The target was an Hsp20/alpha crystallin family protein from a Gammaproteobacteria bacterium: MWAQALEMLGEADRLQRRFFTGTEARGRHVPVWEPPVDIFSDGDDIWLFFAVPGVSTEQTEVSVDESGAIVVRGERRLPLPARSGSIRRLEIPHGRFERRVPLPPGRFELFARQLDRGCLVIGLRRIA

The starting binder was a 125-residue nanobody: QVQLVESGGGSVQAGGSLRLSCAASGSTASIQVLGWFRQAPGKEREGVAALGKLDGSTYYANSVKGRFTVSLDNAKNTVYLQMNSLKPEDTALYYCAAIALVVDTSTGKGNYRYWGQGTQVTVSA

Predicted starting complex, target first:
């Protein structure tokens, strides 16, 4: 477990703080929005398309929870015109997001993680 | 699966520098953390430095802070360890390691470790 390895490097507290900020802050006083997700199966592959327009992959986190579900987290900031101009209509959710997607039984390897025209695309391949 | 191949080890006098490389191949999209461990004869393996692949965050053991720098070339999937101001105490077999996202729904585990074979670094007084 790299969590244990990171403890050896003195990084356990930083990792726990990052995890708590994303998880426990969500459960207390920081609202999160849930990106819509499309899910496709293609043979041994499961494709997840999360709608996160304007978000970079470096600003997303992909993890697995204790039940084996994929968890996607990140933050969508308002674009520059919204920070300096007048807001006329605001319908695309902004701020911190989190979406949890349960998987069917099995073992899966992540083989793709990329952005495709506003979607975070996650490819999982069954390996057992 | 992920394969890791280290290179760049060798012998150097105290005060010198070396740069280690670790090329990752295979299912590299799954990698979340890349790092370096080392093991001196008769001692336990210890963590040296680590890098978060997506956010670029770095972590260093206290014994190497200020002297070692970890970096990543995403295009080549290669992590580097720049080792400056080397001391005889840095003599060890240096291992590249990766944490990858591999989901096992029966256990809820999503982090698997991969190791390279190691590259020797020897620092003479």
């Amino acid at each position: 477990m790299w969590a244990q390895a990171l403890e050896m490097l003195g990084e356990a507290d930083r990792l726990q703080r990052r995890f708590f900020t994303g998880t426990e802050a969500r459960g207390r006083h920081v609202p999160v929005w849930e990106p819509p997700v499309d899910i496709f199966s293609d043979g041994d592959d499961i494709w997840l398309f999360f709608a996160v327009p304007g978000v970079s992959t470096e600003q997303t986190e992909v993890s697995v929870d204790e039940s084996g579900a994929i968890v996607v987290r990140g933050e969508r900031r308002l674009p520059l015109p919204a920070r300096s101009g007048s807001i006329r209509r605001l319908e695309i959710p902004h701020g911190r997001f989190e979406r949890r997607v349960p998987l069917p039984p099995g073992r899966f390897e992540l083989f793709a993680r990329q952005l495709d025209r506003g979607c975070l695309v996650i490819g999982l391949r069954r390996i057992a | 699966q992920v394969q890791l191949v280290e290179s760049g080890g060798g012998s150097v006098q105290a005060g010198g520098s070396l740069r280690l490389s670790c090329a990752a191949s295979g299912s590299t999209a799954s990698i979340q953390v890349l790092g370096w461990f080392r093991q001196a004869p008769g001692k336990e393996r210890e963590g040296v430095a680590a890098l978060g692949k997506l956010d670029g965050s770095t972590y260093y053991a206290n014994s190497v802070k200020g002297r070692f720098t970890v970096s990543l070339d995403n295009a080549k999937n290669t992590v580097y360890l720049q080792m400056n101001s080397l001391k005889p105490e840095d003599t060890a077999l240096y291992y590249c390691a990766a944490i990858a996202l591999v989901v096992d729904t029966s256990t809820g585990k999503g982090n698997y470790r991969y190791w390279g074979q190691g590259t020797q670094v020897t620092v003479s007084a």

Residues are numbered sequentially along each chain, not by an antibody scheme. All structures and changes in binding were computed, not measured.

The site combined the target's N-terminal helix with several strands and loops. In CDR3, binder L101, V103 and T105 formed main-chain hydrogen bonds with target L110, F108 and G106, respectively, while L101 and V103 rested against target V64. CDR1 lay along target E109 to F111, CDR2 reached target R113 and the helix, and framework F37 met target W2 and A5. This design was the first incumbent, the running best on which trials were built.

In trial 1, A98→G + D104→N gave a weaker predicted binder than the incumbent. Binder D104 had formed a salt bridge with target R107, which neutral asparagine cannot do, and glycine may have loosened CDR3. The variant could not be placed reliably on the target.

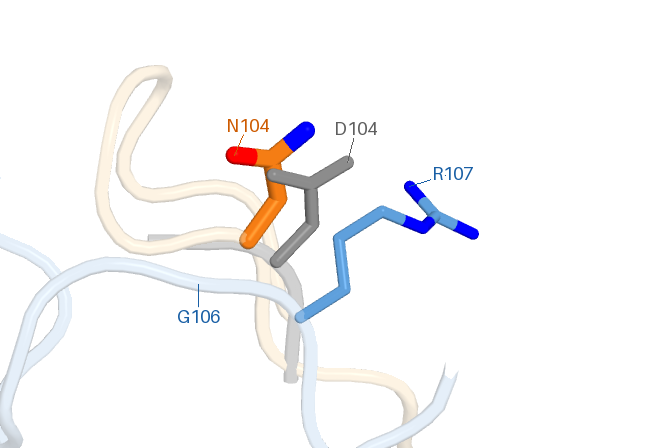
D104→N beside target G106 and R107, with the old side chain gray, the new one orange and target residues blue. The close-ups each come from a single predicted structure, whose polar contacts are dashed; only those that persist from model to model count as bonds in the text.

The replacements of trial 2, L54→F + Y59→W + L101→R, greatly weakened the predicted interaction. No dependable pose emerged. Binder L101 had lain against target V64 and L110, a hydrophobic surface probably ill suited to arginine's charge, although the enlarged CDR2 side chains could also have contributed.

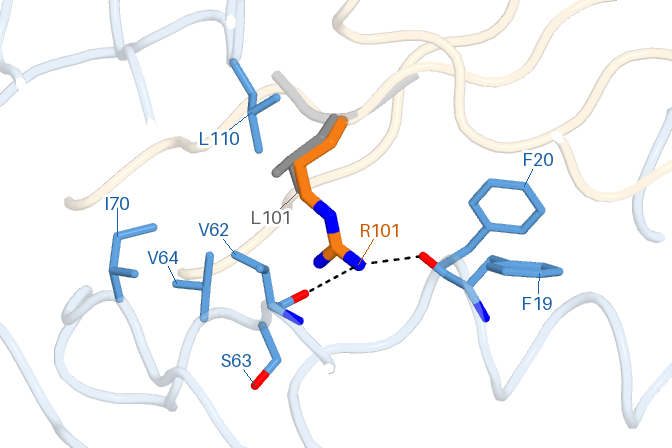
L101→R near target V62, V64 and L110.

When S27→Y + L54→F + T105→I was modeled in trial 3, the complex was strongly destabilized. Binder S27 had hydrogen-bonded to target E109, and T105 to the backbone of target G106. Exchanging small hydroxyl-bearing residues for bulky ones plausibly disrupted these bonds, but the new geometry was uncertain.

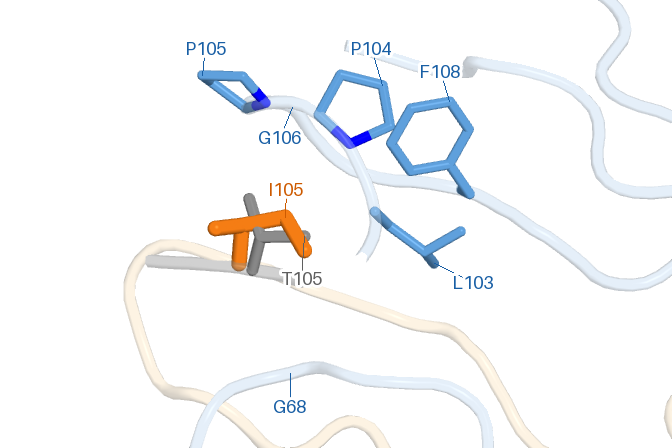
T105→I beside target L103, P104, P105 and G106.

For trial 4, A50→Y + L54→Y + I99→P, the prediction was much weaker binding. Binder A50 had grazed target L6 and L9, and L54 had leaned on target R113. Tyrosines may have crowded these spots, or proline distorted CDR3; there was no trustworthy pose to decide.

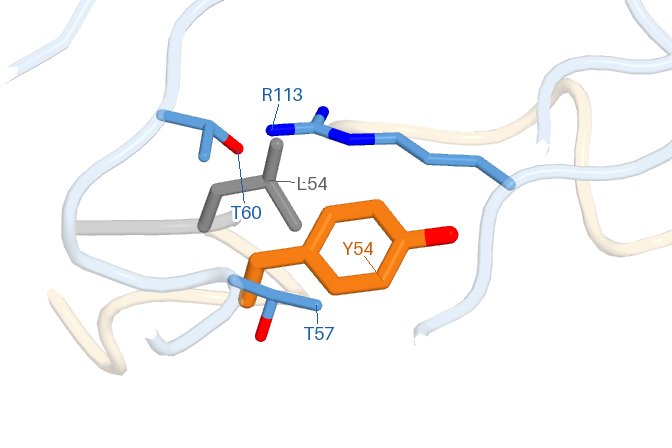
L54→Y near target T57, T60 and R113.

Against the incumbent, the trial 5 variant, Y59→D + A97→I + V103→Q, was expected to bind far more weakly. Its placement was unresolved. Glutamine introduced a polar amide where binder V103 had met nonpolar target V64 and L103, and aspartate at 59 risked repulsion from target E11.

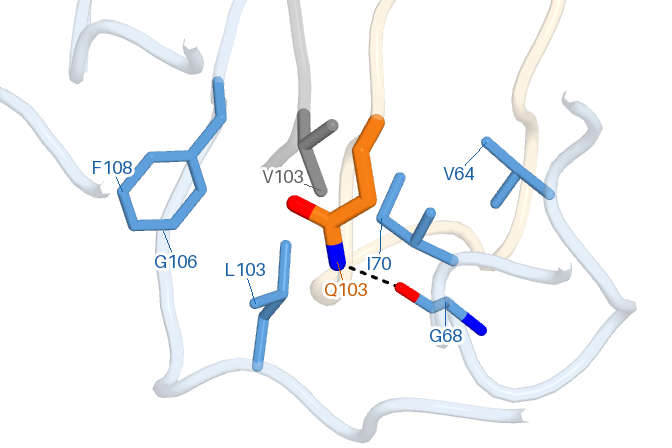
V103→Q among target V64, I70, L103 and F108.

In trial 6, S27→A + S30→E + L101→K sharply weakened the computed interaction. Alanine removed the hydroxyl available to target E109, and charges replaced binder S30 and L101, both previously against target L110. Charging this nonpolar patch may explain why no clear binding mode remained.

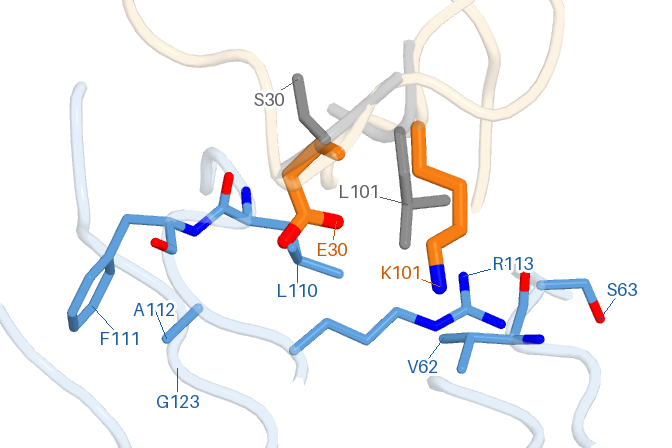
L101→K + S30→E, laid onto the earlier design's pose, near target V62, L110 and F111.

Modeling I99→Y + L101→T + V102→Y in trial 7 destabilized the complex. Threonine, shorter and more polar than leucine, probably covered target V64 and L110 less well, while tyrosine added bulk where binder V102 had met target R107. The new contacts could not be established.

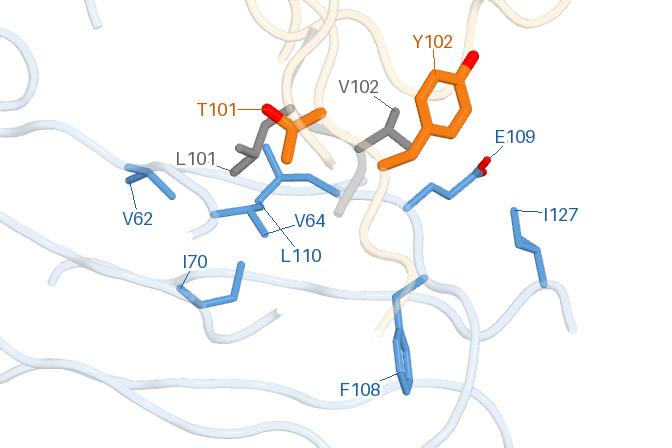
L101→T + V102→Y near target V64, E109, L110 and I127.

Trial 8 combined S57→W + A98→V + T107→K, and predicted binding fell far below the incumbent's. Binder S57 and T107 had only brushed target R18 and E66, respectively, and A98 had no stable partner. These contacts did not explain the loss, and the variant had no credible pose.

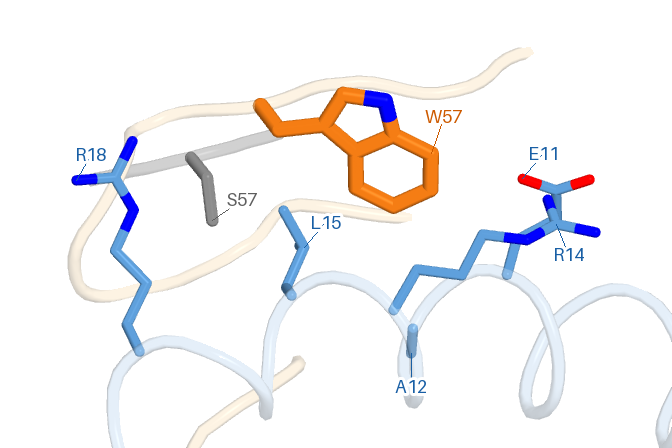
S57→W beside target R14, L15 and R18.

The trial 9 variant, G35→P + T58→I + V102→I, was predicted to be the weaker binder. Binder residue 102 exchanged its contact with target R107 for glancing ones with target F108, E109 and I127. The nanobody shifted, and its A29 left target F111. Binder P35 scarcely reached target L9 and I58 had no steady partner, so any effect of theirs was probably indirect.

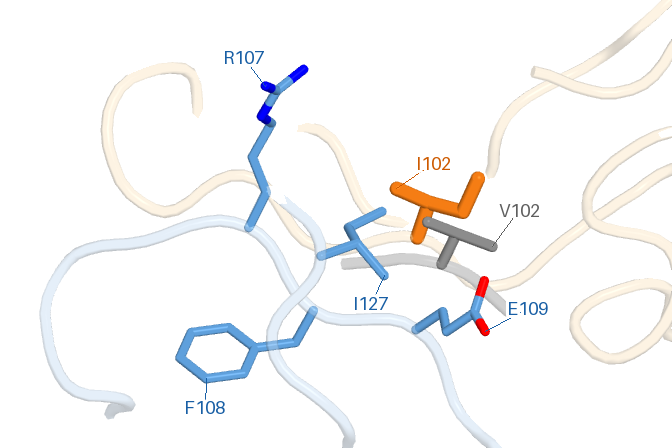
V102→I near target R107, F108, E109 and I127.

In trial 10, D55→E + L101→G weakened the modeled interaction. Glycine deleted the side chain that had covered target V64 and L110, and the longer acid at 55 may have disturbed the salt bridge to target R18. No reliable pose supported either explanation.

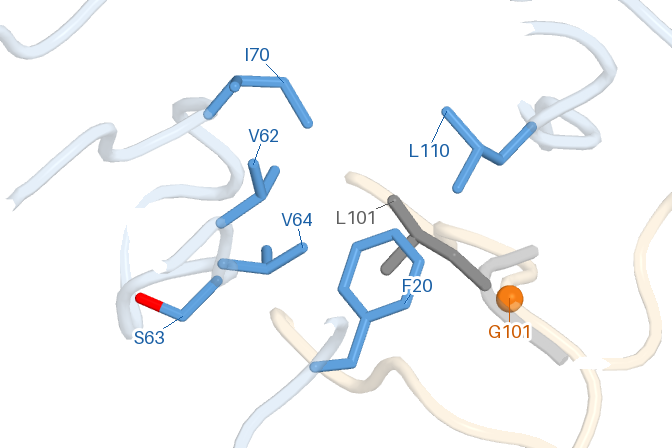
L101→G near target V62, V64 and L110.

When G52→R + L54→N was modeled in trial 11, the complex was stabilized, and the variant became the incumbent. Where leucine had simply rested on target R113, binder N54 hydrogen-bonded to it and to the backbone of target T57 and T60, suggesting that this polar corner suited a small amide. Binder R52 only skimmed target Q16 and E61. Binder I99, L101 and V103 gained contacts with target L9, V62 and G68, respectively, although D104 lost its salt bridge.

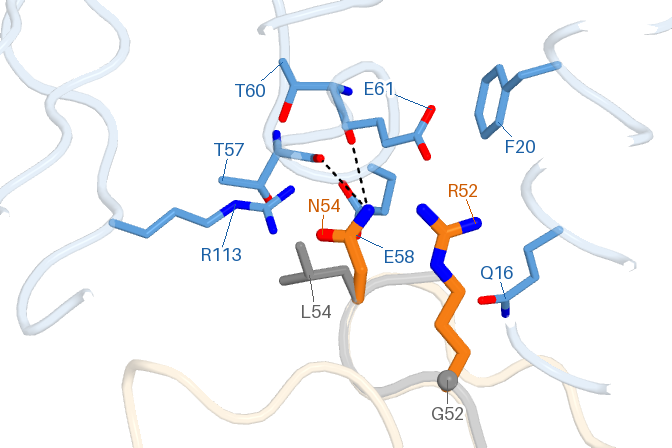
L54→N + G52→R near target Q16, T57, T60, E61 and R113.

For trial 12, Y59→V + V103→I + T105→S, predicted binding improved, and the replacements were carried forward. Binder I103 kept its main-chain bond to target F108 and reached target I70, consistent with a slightly larger side chain filling hydrophobic space. Binder S105 retained the bonds to target G106 and added the backbone of target P104, while V59 settled against target M8. Binder L101 lost contact with target V64.

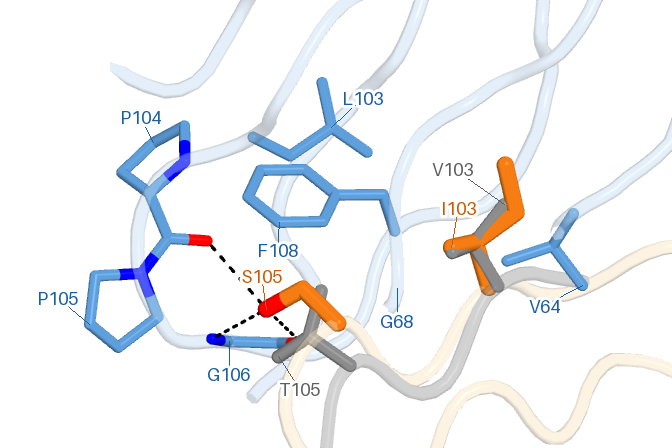
V103→I + T105→S near target V64, L103, P104, G106 and F108.

In trial 13, A29→D + V59→Y + R113→T gave a weaker predicted binder than the incumbent. Binder D29 stayed on target F111 and A112 but left target L110, and T113 lost arginine's contact with target W2. These losses may have outweighed the wider reach of binder Y59 across target M8, E11 and L15.

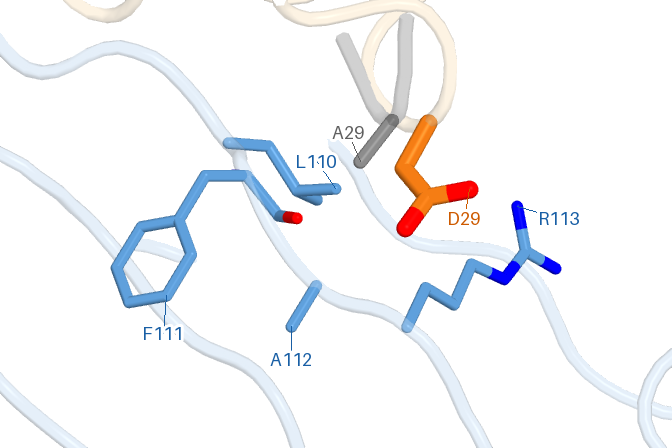
A29→D beside target L110, F111 and A112.

The trial 14 pair, L101→N + S105→F, severely weakened the predicted interaction, leaving no convincing pose. Asparagine was probably a poor substitute for leucine against target V62, S63 and L110. Phenylalanine put a large ring in place of the hydroxyl beside the backbone of target P104 and G106.

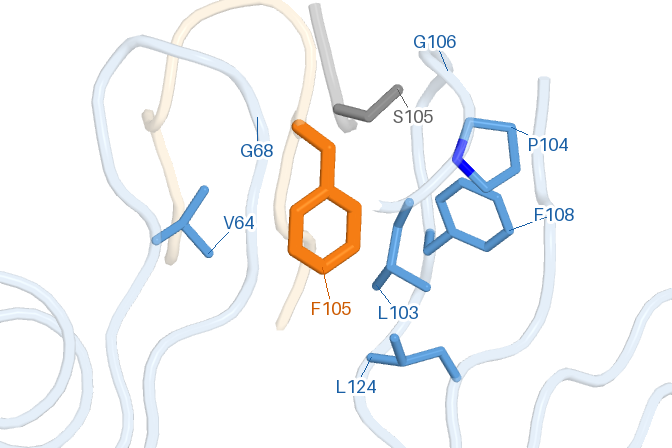
S105→F near target L103, P104, G106 and F108.

When A29→T + V59→Y + R113→K was modeled in trial 15, stability was essentially unaffected, and the incumbent was retained. Binder T29 preserved alanine's contacts with target L110, F111 and A112. Binder residue 59 moved from target M8 to L15, and residue 113 from target W2 to L6, exchanges that may have roughly balanced.

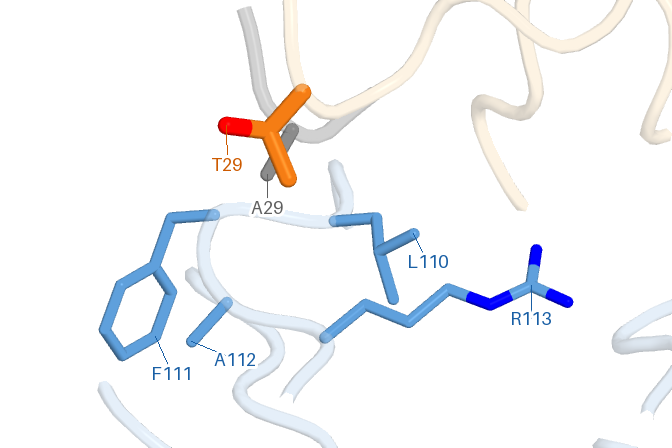
A29→T beside target L110, F111 and A112.

For trial 16, L101→M + V102→L, the prediction was weaker binding. Binder M101 still met target V62, S63 and L110, and L102 engaged target I127, but A29 lost target A112. The contacts explained little; methionine's greater flexibility was one possible cost.

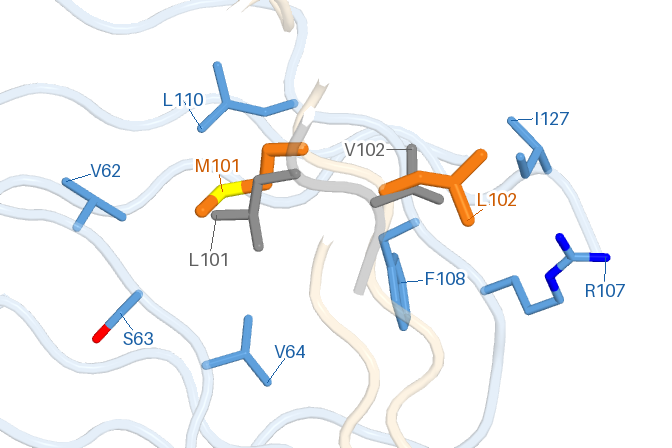
L101→M + V102→L near target V62, S63, L110 and I127.

The trial 17 variant, V59→Y + Y112→Q + R113→Y, was expected to bind more strongly than the incumbent and succeeded it. Binder residue 113 left target W2 for L6, a plausible partner for an aromatic ring, while framework R45 moved from target M1 to W2. Binder Y59 met target A12, and Q112 gave up a hydrogen bond to target R107. Because V59→Y had also accompanied weaker and unchanged predictions, it was unlikely to explain the gain alone.

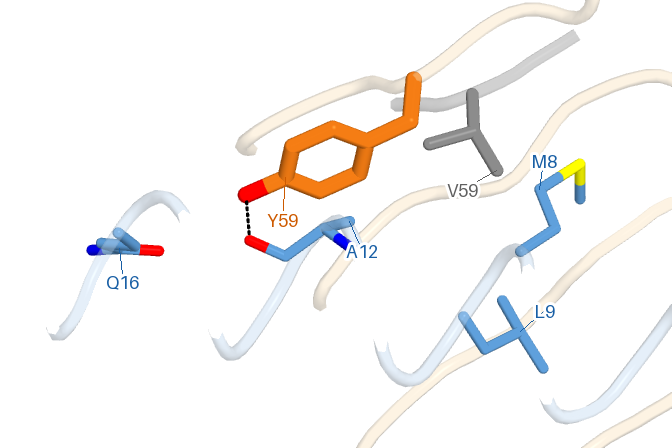
V59→Y beside target M8, L9, A12 and Q16.

In trial 18, A29→L + R52→L + Y113→R weakened the modeled interaction. Leucine at 52 abolished a salt bridge that binder R52 had by then formed with target D13, and arginine at 113 surrendered target L6 for a faint contact with target E7. Binder L29 added target A112, but the nanobody shifted and its framework lost contacts with target W2 and A5, suggesting a poorer hold on the helix.

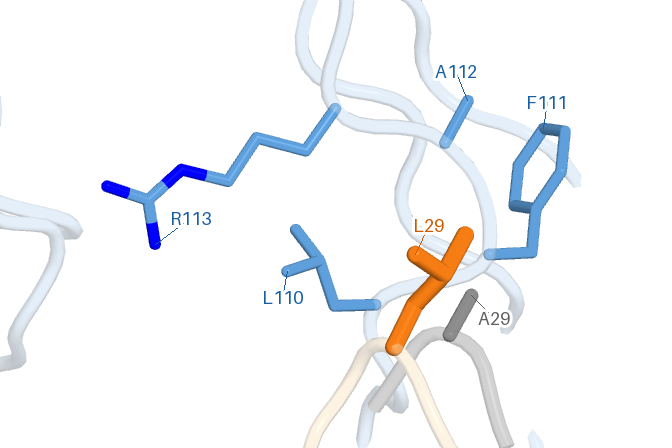
A29→L beside target L110, F111 and A112.

The best design overall was that of trial 17: QVQLVESGGGSVQAGGSLRLSCAASGSTASIQVLGWFRQAPGKEREGVAALRKNDGSTYYANSVKGRFTVSLDNAKNTVYLQMNSLKPEDTALYYCAAIALVIDSSTGKGNQYYWGQGTQVTVSA

It differed from the start by G52→R + L54→N + V103→I + T105→S + Y112→Q + R113→Y, position 59 having returned to tyrosine. Its predicted binding was far better than the starting design's, with moderate confidence in the interface.

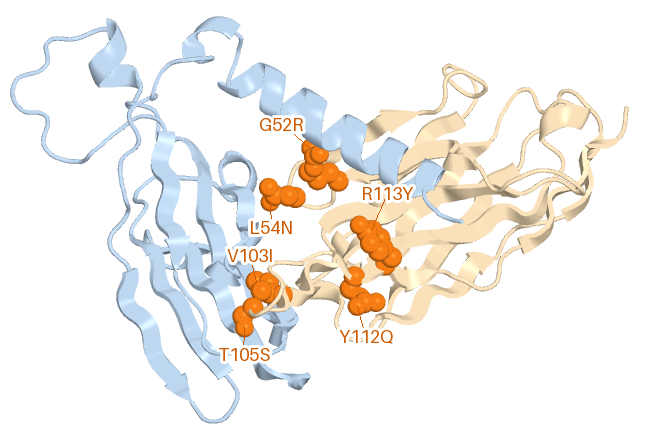
The final complex, with the target pale blue, the binder pale orange and side chains that differ from the start as orange spheres.

Since replacements were never tested singly, the preferences of individual positions remained inferences. The predictions favored a CDR3 bonded along the target backbone, with leucine at 101 against target V62 and L110, isoleucine at 103 against target V64, I70 and L103, and a small hydroxyl residue at 105 beside target P104 and G106. In CDR2 they favored polar partners: asparagine at 54 for target T57, T60 and R113, and arginine at 52 for target D13. The helix's nonpolar face, target A5, L6, L9 and A12, suited binder F37, Y59, I99 and Y113, while small residues at binder 27, 29 and 30 suited target E109 to F111.

The predictions disfavored charge or polarity at binder 101 and 103, bulky hydrophobic residues at 105, aromatic rings at 54 and acids at 29 or 30. Most consistently, every variant that replaced binder L101, even with methionine, was predicted to bind more weakly.